Mutating a minibinder against a universal stress protein

A proline sits just ahead of the last strand of the target, a universal stress protein from Paracoccaceae, at a spot where a strand and a helix of the 68-residue starting minibinder both made contact. Nothing was assayed: all structures and all effects on binding described here are a model's predictions.

Target sequence: VVRGVKVPVLVAARAFAPITKVLLAFDGGASSQRALERIAQSPIMSALEVTVVTVGDSPAVEARLEAAQAHLQTLGVAAKTVLVAGQPETALGKLVEEQGFDLLVMGAYGHSRIRSMIIGSTTTEMIRSCKVPVLLVR

Starting binder: MRIKLSDDGEFILAADETEENKHRFLLAILIAFGGEGDLEVYERMKKMNFEDAVEEYEKYMKERKENQ

Backbone model:
């Protein structure tokens, strides 16, 4: 037995699940812009690794993603970027699971009423498909 | 599903209630709604198990409320 290391010091218990990697979904709309600015101004950002994702495949979408990255850079956040195809409700959850993100941040555009978030909404289904917390910014 | 709304309604934090999400949800509250001094509290809480992190958070929120 190794000297002084009889008890395992590995404590990767399931109740010990910090947030390190953050995925920020950006579509260029007002809510996603506010989400970007809010997370960049969080006092905790020095502890977070931020990746910005946009769902789409057009030059306009790609340009928005580049603009978001540049904006974050002016706020002192060096974010990675990812462009993915498909539908947001499936593509985002898949990316979170495959790349090990701990938190999803996105804009809550549309109805803006909280009741649409409680029952039967597409957003509710997306939240349930994500295995991590989701922060919605209005 | 667990949901927390900011006082001004601008932010909504939501998560399915899995064991992994208990700790992350608590930490996400600080990311989304935190104020002055939050990085130090966040760094302590992320190294604690869930039960200890809850106690630390409640202590912090009580102190923060008393300073307002």
């Amino acid at each position: 037995v190794v000297r002084g290391v009889k008890v395992p010091v590995l404590v990767a218990a399931r109740a010990f699940a910090p947030i390190t990697k953050v995925l920020l979904a950006f579509d260029g709309g007002a809510s996603s812009q506010r989400a970007l600015e809010r997370i960049a101004q969080s006092p905790i950002m020095s502890a977070l690794e931020v990746t910005v994702v946009t769902v789409g495949d057009s030059p306009a979408v790609e340009a928005r993603l580049e603009a978001a990255q540049a904006h974050l850079q002016t706020l002192g956040v060096a974010a990675k970027t990812v462009l993915v195809a498909g539908q947001p409700e499936t593509a985002l959850g898949k990316l979170v699971e495959e790349q090990g993100f701990d938190l999803l941040v996105m804009g809550a555009y549309g109805h803006s009423r909280i009741r649409s978030m409680i029952i039967g909404s597409t957003t509710t289904e997306m939240i349930r498909s994500c295995k991590v917390p989701v922060l919605l910014v209005r | 599903m667990r949901i927390k709304l900011s006082d001004d309604g601008e932010f909504i934090l939501a998560a399915d209630e899995t064991e992994e999400n208990k700790h992350r949800f608590l930490l996400a509250i600080l990311i989304a709604f935190g104020g002055e001094g939050d990085l130090e509290v966040y760094e302590r809480m992320k190294k604690m198990n869930f039960e200890d992190a809850v106690e630390e958070y409640e202590k912090y929120m009580k102190e923060r409320k008393e300073n307002q």

That proline is the target's Pro133. The binder's second strand ran alongside the stretch that follows it, forming backbone hydrogen bonds with target Val134 and Leu136. The binder's first helix lay across target Phe16, Ile19 and Leu103, and its second helix rested on target Ile44. Each design made one mutation in the running best, which at first was the starting binder.

Design 1. Following K47I, the binder was predicted to bind the target much more weakly. Binder Lys47, in the second helix, had only grazed target Phe16, and the variant could not be placed with confidence. So slight a contact does not explain the loss, though a β-branched, nonpolar residue may have suited the helix less well than lysine.

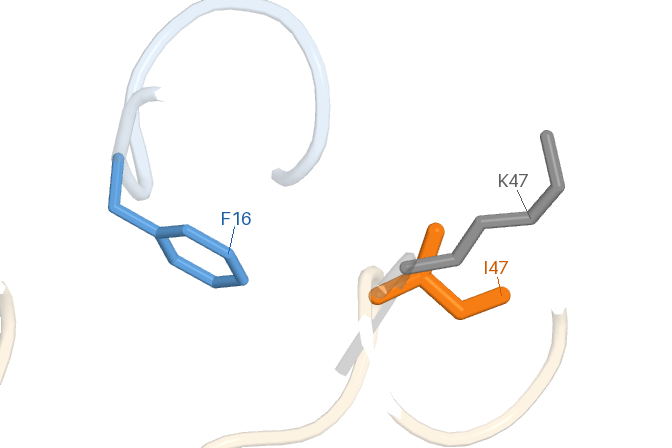
The K47I mutation beside target Phe16, with the old side chain in gray, the new one in orange and target residues in blue. Throughout, dashed lines are the polar contacts of just the one model drawn; a bond that most other predictions lack is treated as absent in the text.

Design 2. The Y42F variant was predicted to be far less able to bind. Binder Tyr42, in the second helix, had leaned on target Ile44 and hydrogen-bonded to the backbone of target Ile19. Phenylalanine keeps the ring without the hydroxyl, and no reliable complex emerged, suggesting that the ring alone was not enough.

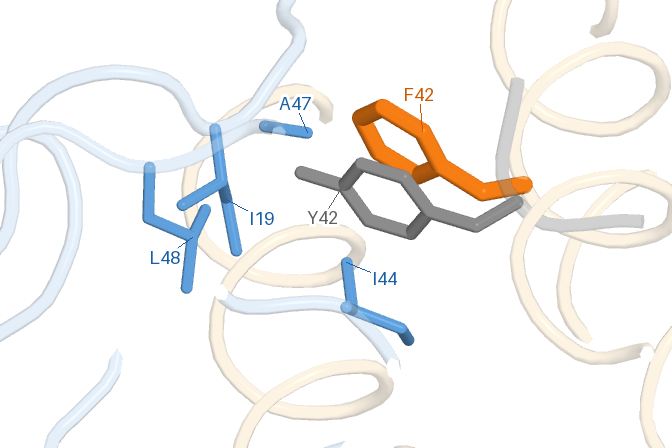
The Y42F mutation with target Ile19, Ile44 and Leu48.

Design 3. The binder was changed by I31N, and a large impairment of binding was computed. Binder Ile31, in the first helix, had nestled among target Ile19, Ile44, Leu48 and Leu103, its backbone hydrogen-bonded to target Ser42. With asparagine, the binding mode became uncertain. Burying a polar amide among these hydrocarbon side chains probably cost hydrogen bonds to water that nothing replaced.

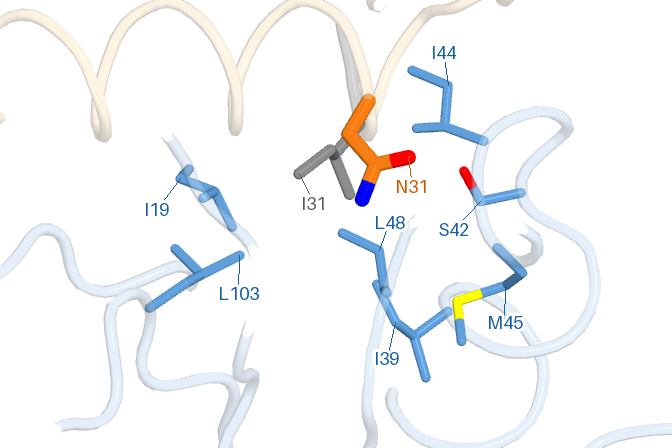
The I31N mutation among target Ile19, Ile44, Leu48 and Leu103.

Design 4. After L39K, the binder was predicted to bind more strongly. Position 39, in the second helix, lay against target Ile44 with either residue. Lysine can plausibly offer its hydrocarbon stem while keeping its charge in water. The contacts do not explain the gain, however, since binder Ala14, Asn21 and Leu27 lost interactions with target Ile127, Lys131 and Pro18, respectively. This design became the running best.

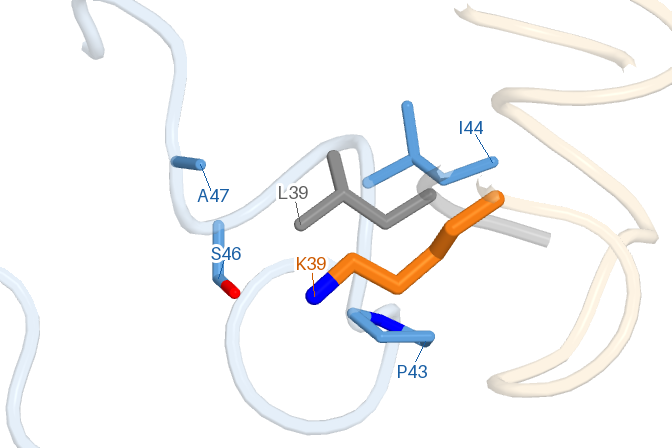
The L39K mutation beside target Pro43 and Ile44.

Design 5. The D16P variant was expected to be much less able to bind. Binder Asp16, in the loop after the second strand, had touched target Arg128, whereas proline met target Lys131. Binder Asn21 and Tyr42 regained hydrogen bonds to the target backbone, and binder Leu27 returned to target Pro18, so added contacts did not ensure a better design. Stiffening the loop, or removing an acid near an arginine, may have outweighed them.

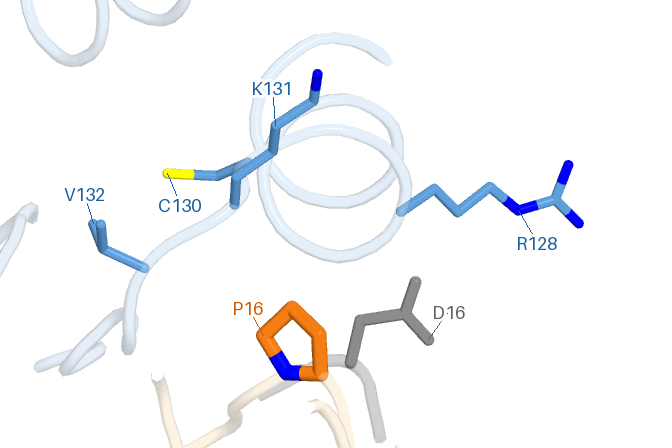
The D16P mutation near target Arg128 and Lys131.

Design 6. With F25Y, the predicted result was a severe impairment of binding. Binder Phe25, in the first helix, had only brushed target Pro133, and the tyrosine variant found no convincing position on the target. The interface contacts offer little explanation, but the ring may occupy a snug, nonpolar space unsuited to a hydroxyl.

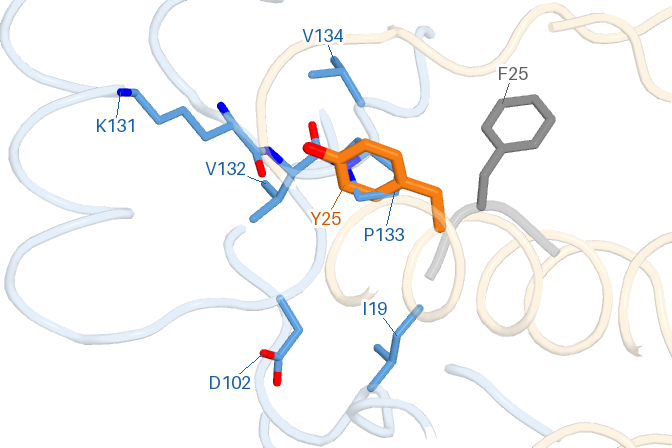
The F25Y mutation near target Val132, Pro133 and Val134.

Design 7. Following F25A, modelled binding was far weaker. The binder took up a different pose, in which Ala25 lightly touched target Phe16, whereas the phenylalanine had skimmed target Pro133. Since both enlarging and removing the ring fared badly, binder Phe25 may help to hold the binder's own shape.

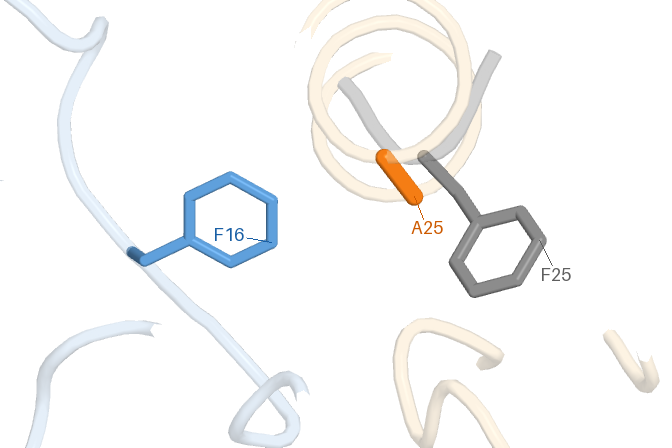
The F25A mutation with target Phe16.

Design 8. The A28G variant was computed to be far less capable of binding. Binder Ala28, in the first helix, had set its methyl group against target Pro133, and with glycine no dependable pose was found. Glycine removes that group and makes a helix more flexible, and either effect could have contributed.

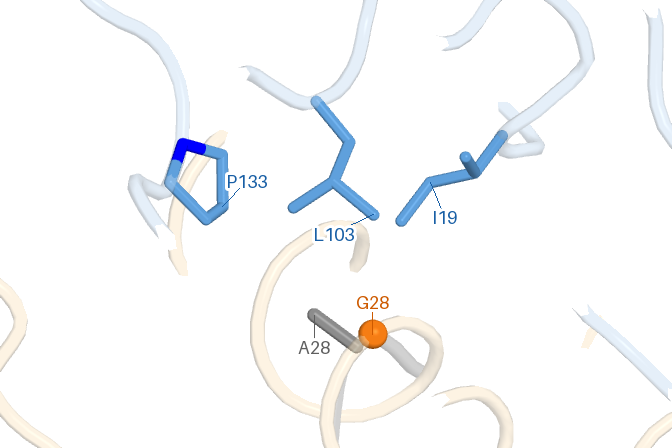
The A28G mutation facing target Pro133, Ile19 and Leu103.

Design 9. The binder received D38E, and a large drop in binding was predicted. Binder Asp38, in the second helix, had made only glancing contact with target Ile44. Glutamate keeps the charge and adds just one methylene, yet the complex could no longer be modelled confidently. The contacts leave this result unexplained.

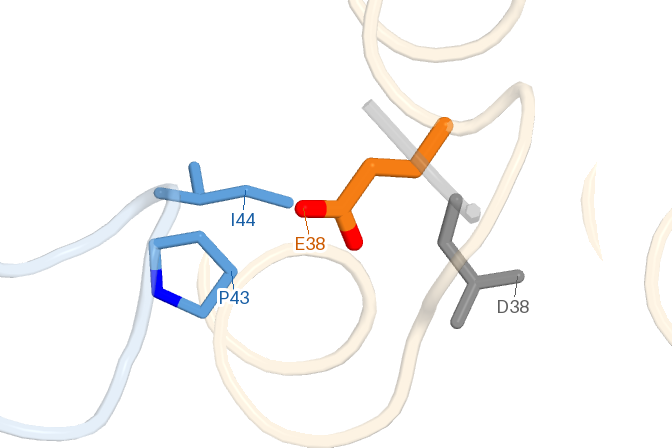
The D38E mutation near target Pro43 and Ile44.

Design 10. After L27N, the binder was expected to hold the target much more weakly. Binder Leu27, in the first helix, had rested against target Phe16 in the running best, and the asparagine variant had no trustworthy placement. As at binder position 31, a polar amide was probably a poor partner for a nonpolar surface.

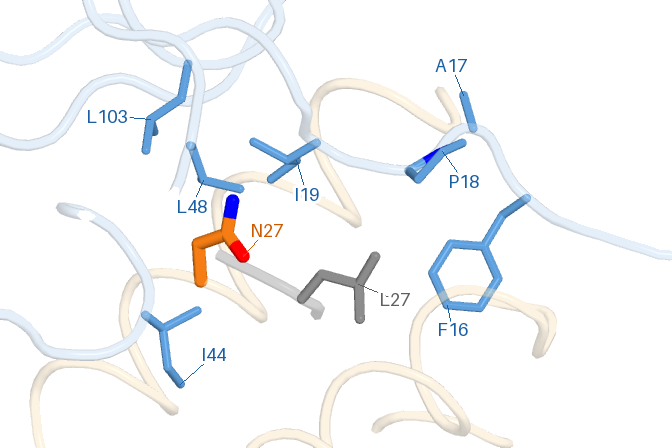
The L27N mutation with target Phe16, Pro18 and Ile19.

Design 11. The Y42S variant was predicted to have much less ability to bind. In the running best, binder Tyr42 still lay on target Ile44, although its hydrogen bond to target Ile19 was absent. Serine offers a hydroxyl with little reach or bulk, and it left the pose in doubt. Together with Y42F, this suggests that the position needed both ring and hydroxyl.

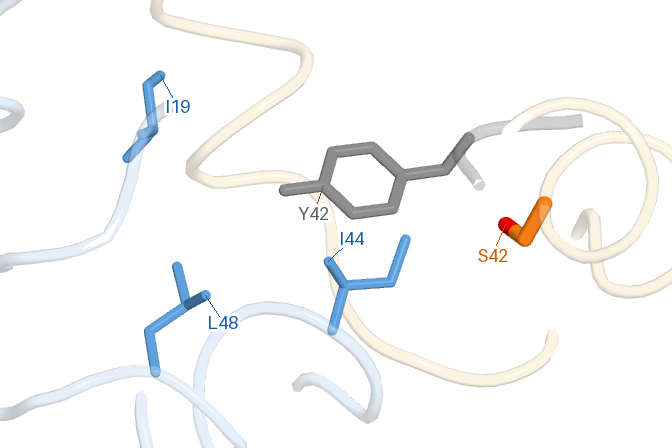
The Y42S mutation with target Ile19, Ile44 and Leu48.

Design 12. The binder was altered by A15L, and the computed effect was a major impairment. Binder Ala15, at the end of the second strand, had sat against target Pro133. No confident arrangement was found with leucine, perhaps because the larger side chain held the paired strands apart.

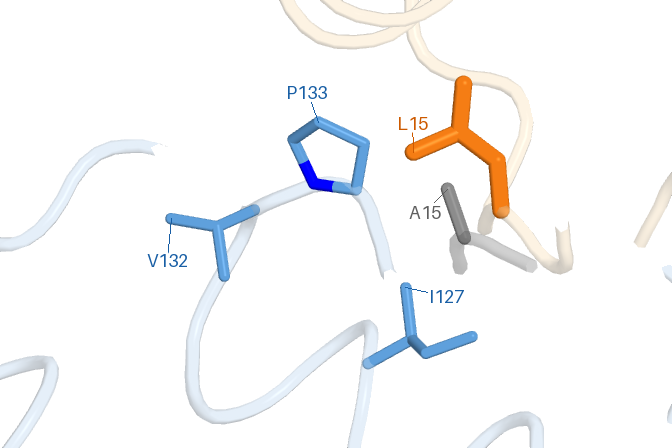
The A15L mutation beside target Ile127, Val132 and Pro133.

Design 13. Following L30E, predicted binding was much weaker. Binder Leu30, in the first helix, had scarcely reached target Ile44, and the glutamate variant could not be positioned reliably. That faint contact explains little, but a charge may have been costly beside this hydrophobic patch or between the binder's own helices.

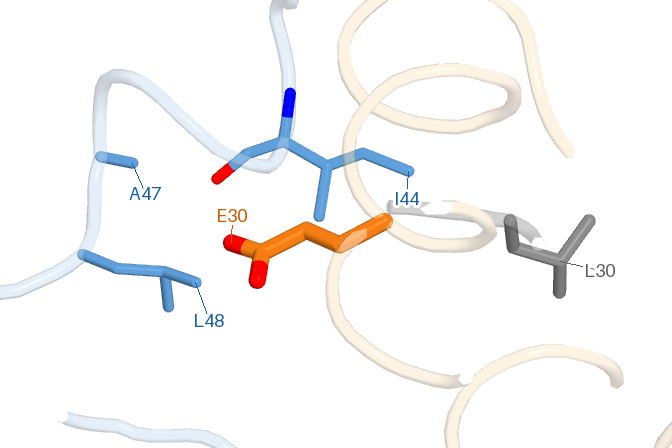
The L30E mutation near target Ile44, Ala47 and Leu48.

Design 14. The A14Q variant was expected to be far less able to bind. Binder Ala14, in the second strand, had shared a backbone hydrogen bond with target Val134. Glutamine lost that bond and leaned on target Ile127 as the pose shifted. Binder Leu27 gained contact with target Ile19, while binder Met1 and Ile31 left target Ile127 and Met45, respectively. The longer side chain probably disturbed the strand pairing.

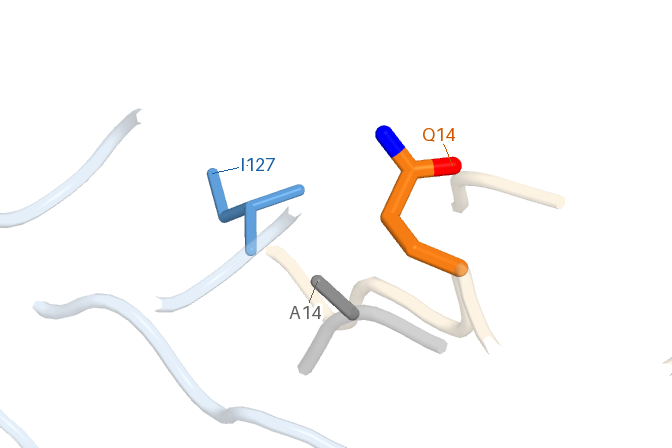
The A14Q mutation with target Ile127.

Design 15. The binder was changed by L5E, and an enhancement of binding was predicted. Binder Leu5, in the first strand, had no consistent target contact in the running best. Glutamate formed a salt bridge with target Arg115, and binder Phe11 gained contact with target Leu135. Trading a little-used leucine for a complementary charge probably accounted for the gain. This design, which retained L39K, became the running best.

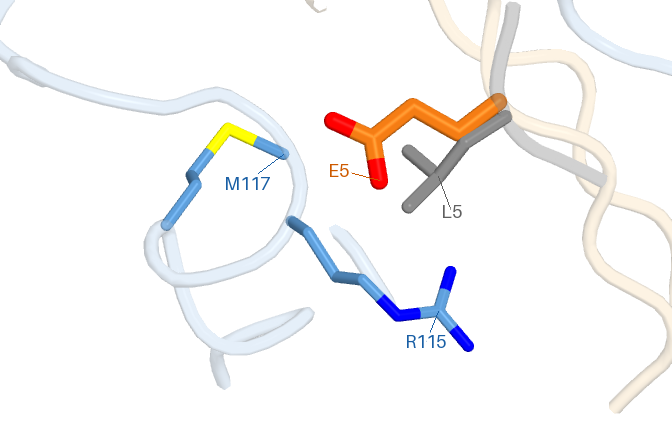
The L5E mutation with target Arg115 and Met117.

Design 16. After M1Q, the binder was computed to bind far more weakly. Binder Met1, at the amino terminus, had lain against target Ile127, and with glutamine the pose was unresolved. The two side chains are similar in length, so the loss of nonpolar character is a plausible cause.

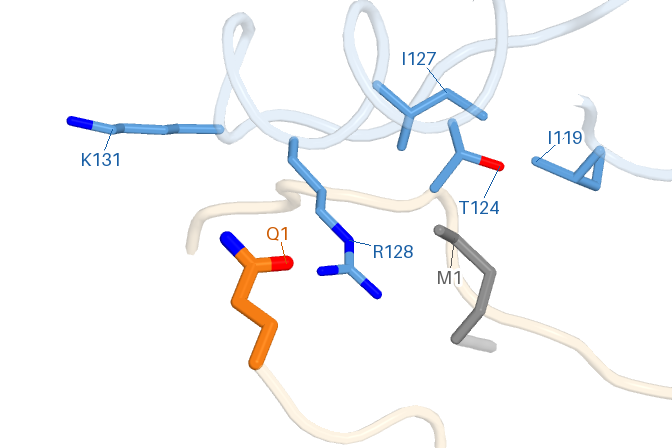
The M1Q mutation near target Thr124, Ile127 and Arg128.

Design 17. The L13V variant was predicted to be less able to bind. Binder Leu13, in the second strand, had pressed against target Leu135, whereas valine only skimmed target Val134 and Leu135. Binder Glu5 gained a salt bridge with target Arg138, but binder Ile12 lost target Ile114, and binder Ile31 lost target Leu48 and its hydrogen bond to target Ser42. Valine suits strands, but here it was probably too short.

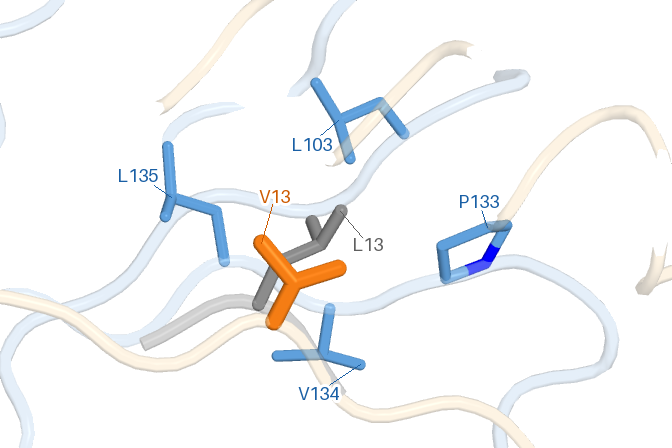
The L13V mutation with target Val134 and Leu135.

Design 18. With F11S, a large impairment of binding was computed. Binder Phe11, in the second strand, had covered target Arg38, Leu135 and Val137, and the serine variant yielded no credible complex. A small polar residue presumably could not replace the broad face of the ring.

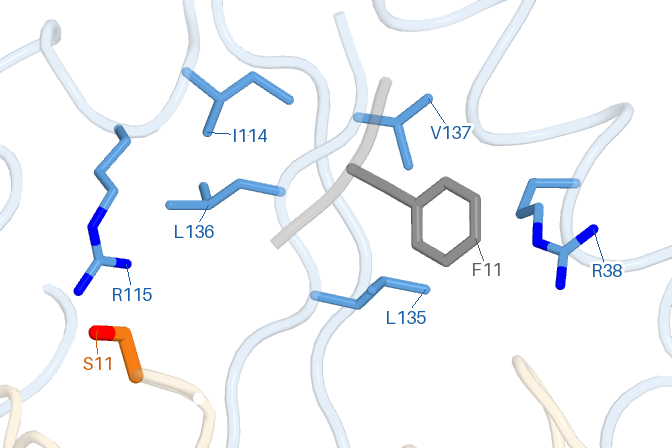
The F11S mutation with target Arg38, Leu135 and Val137.

The best design overall was design 15, carrying L39K and L5E. It was predicted to bind far better than the starting binder, and its interface was modelled with confidence.

Final binder: MRIKESDDGEFILAADETEENKHRFLLAILIAFGGEGDKEVYERMKKMNFEDAVEEYEKYMKERKENQ

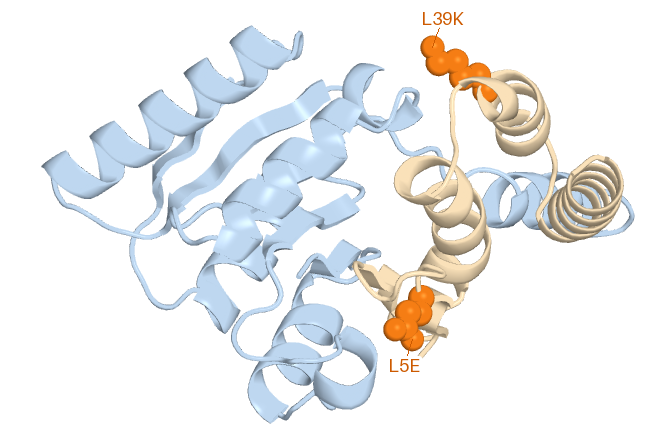
The final complex, with the target in pale blue, the binder in pale orange and the L5E and L39K side chains as orange spheres.

Against this target, the predictions favor a binder that pairs its backbone with target Val134, Leu136 and Arg138. Along that binder strand, they favor a large ring at position 11, a leucine at 13 that reaches target Leu135, and alanines at 14 and 15, where space appears tight. In the first helix, they favor Ala28 against target Pro133, a nonpolar Leu27, and Ile31 in the hydrophobic patch around target Ile19, Ile44 and Leu48. Binder Tyr42 and Lys39 suited target Ile44, and binder Met1 suited target Ile127.

The favored charge pairs are binder Glu5 with target Arg115 and binder Arg24 with target Asp102, although the latter was never varied. The predictions argue against polar residues on the hydrophobic contacts, bulk at binder positions 14 and 15, proline at 16 and glycine at 28. They also favor keeping binder Phe25, Leu30, Asp38 and Lys47, which hardly touched the target yet tolerated none of the replacements tried.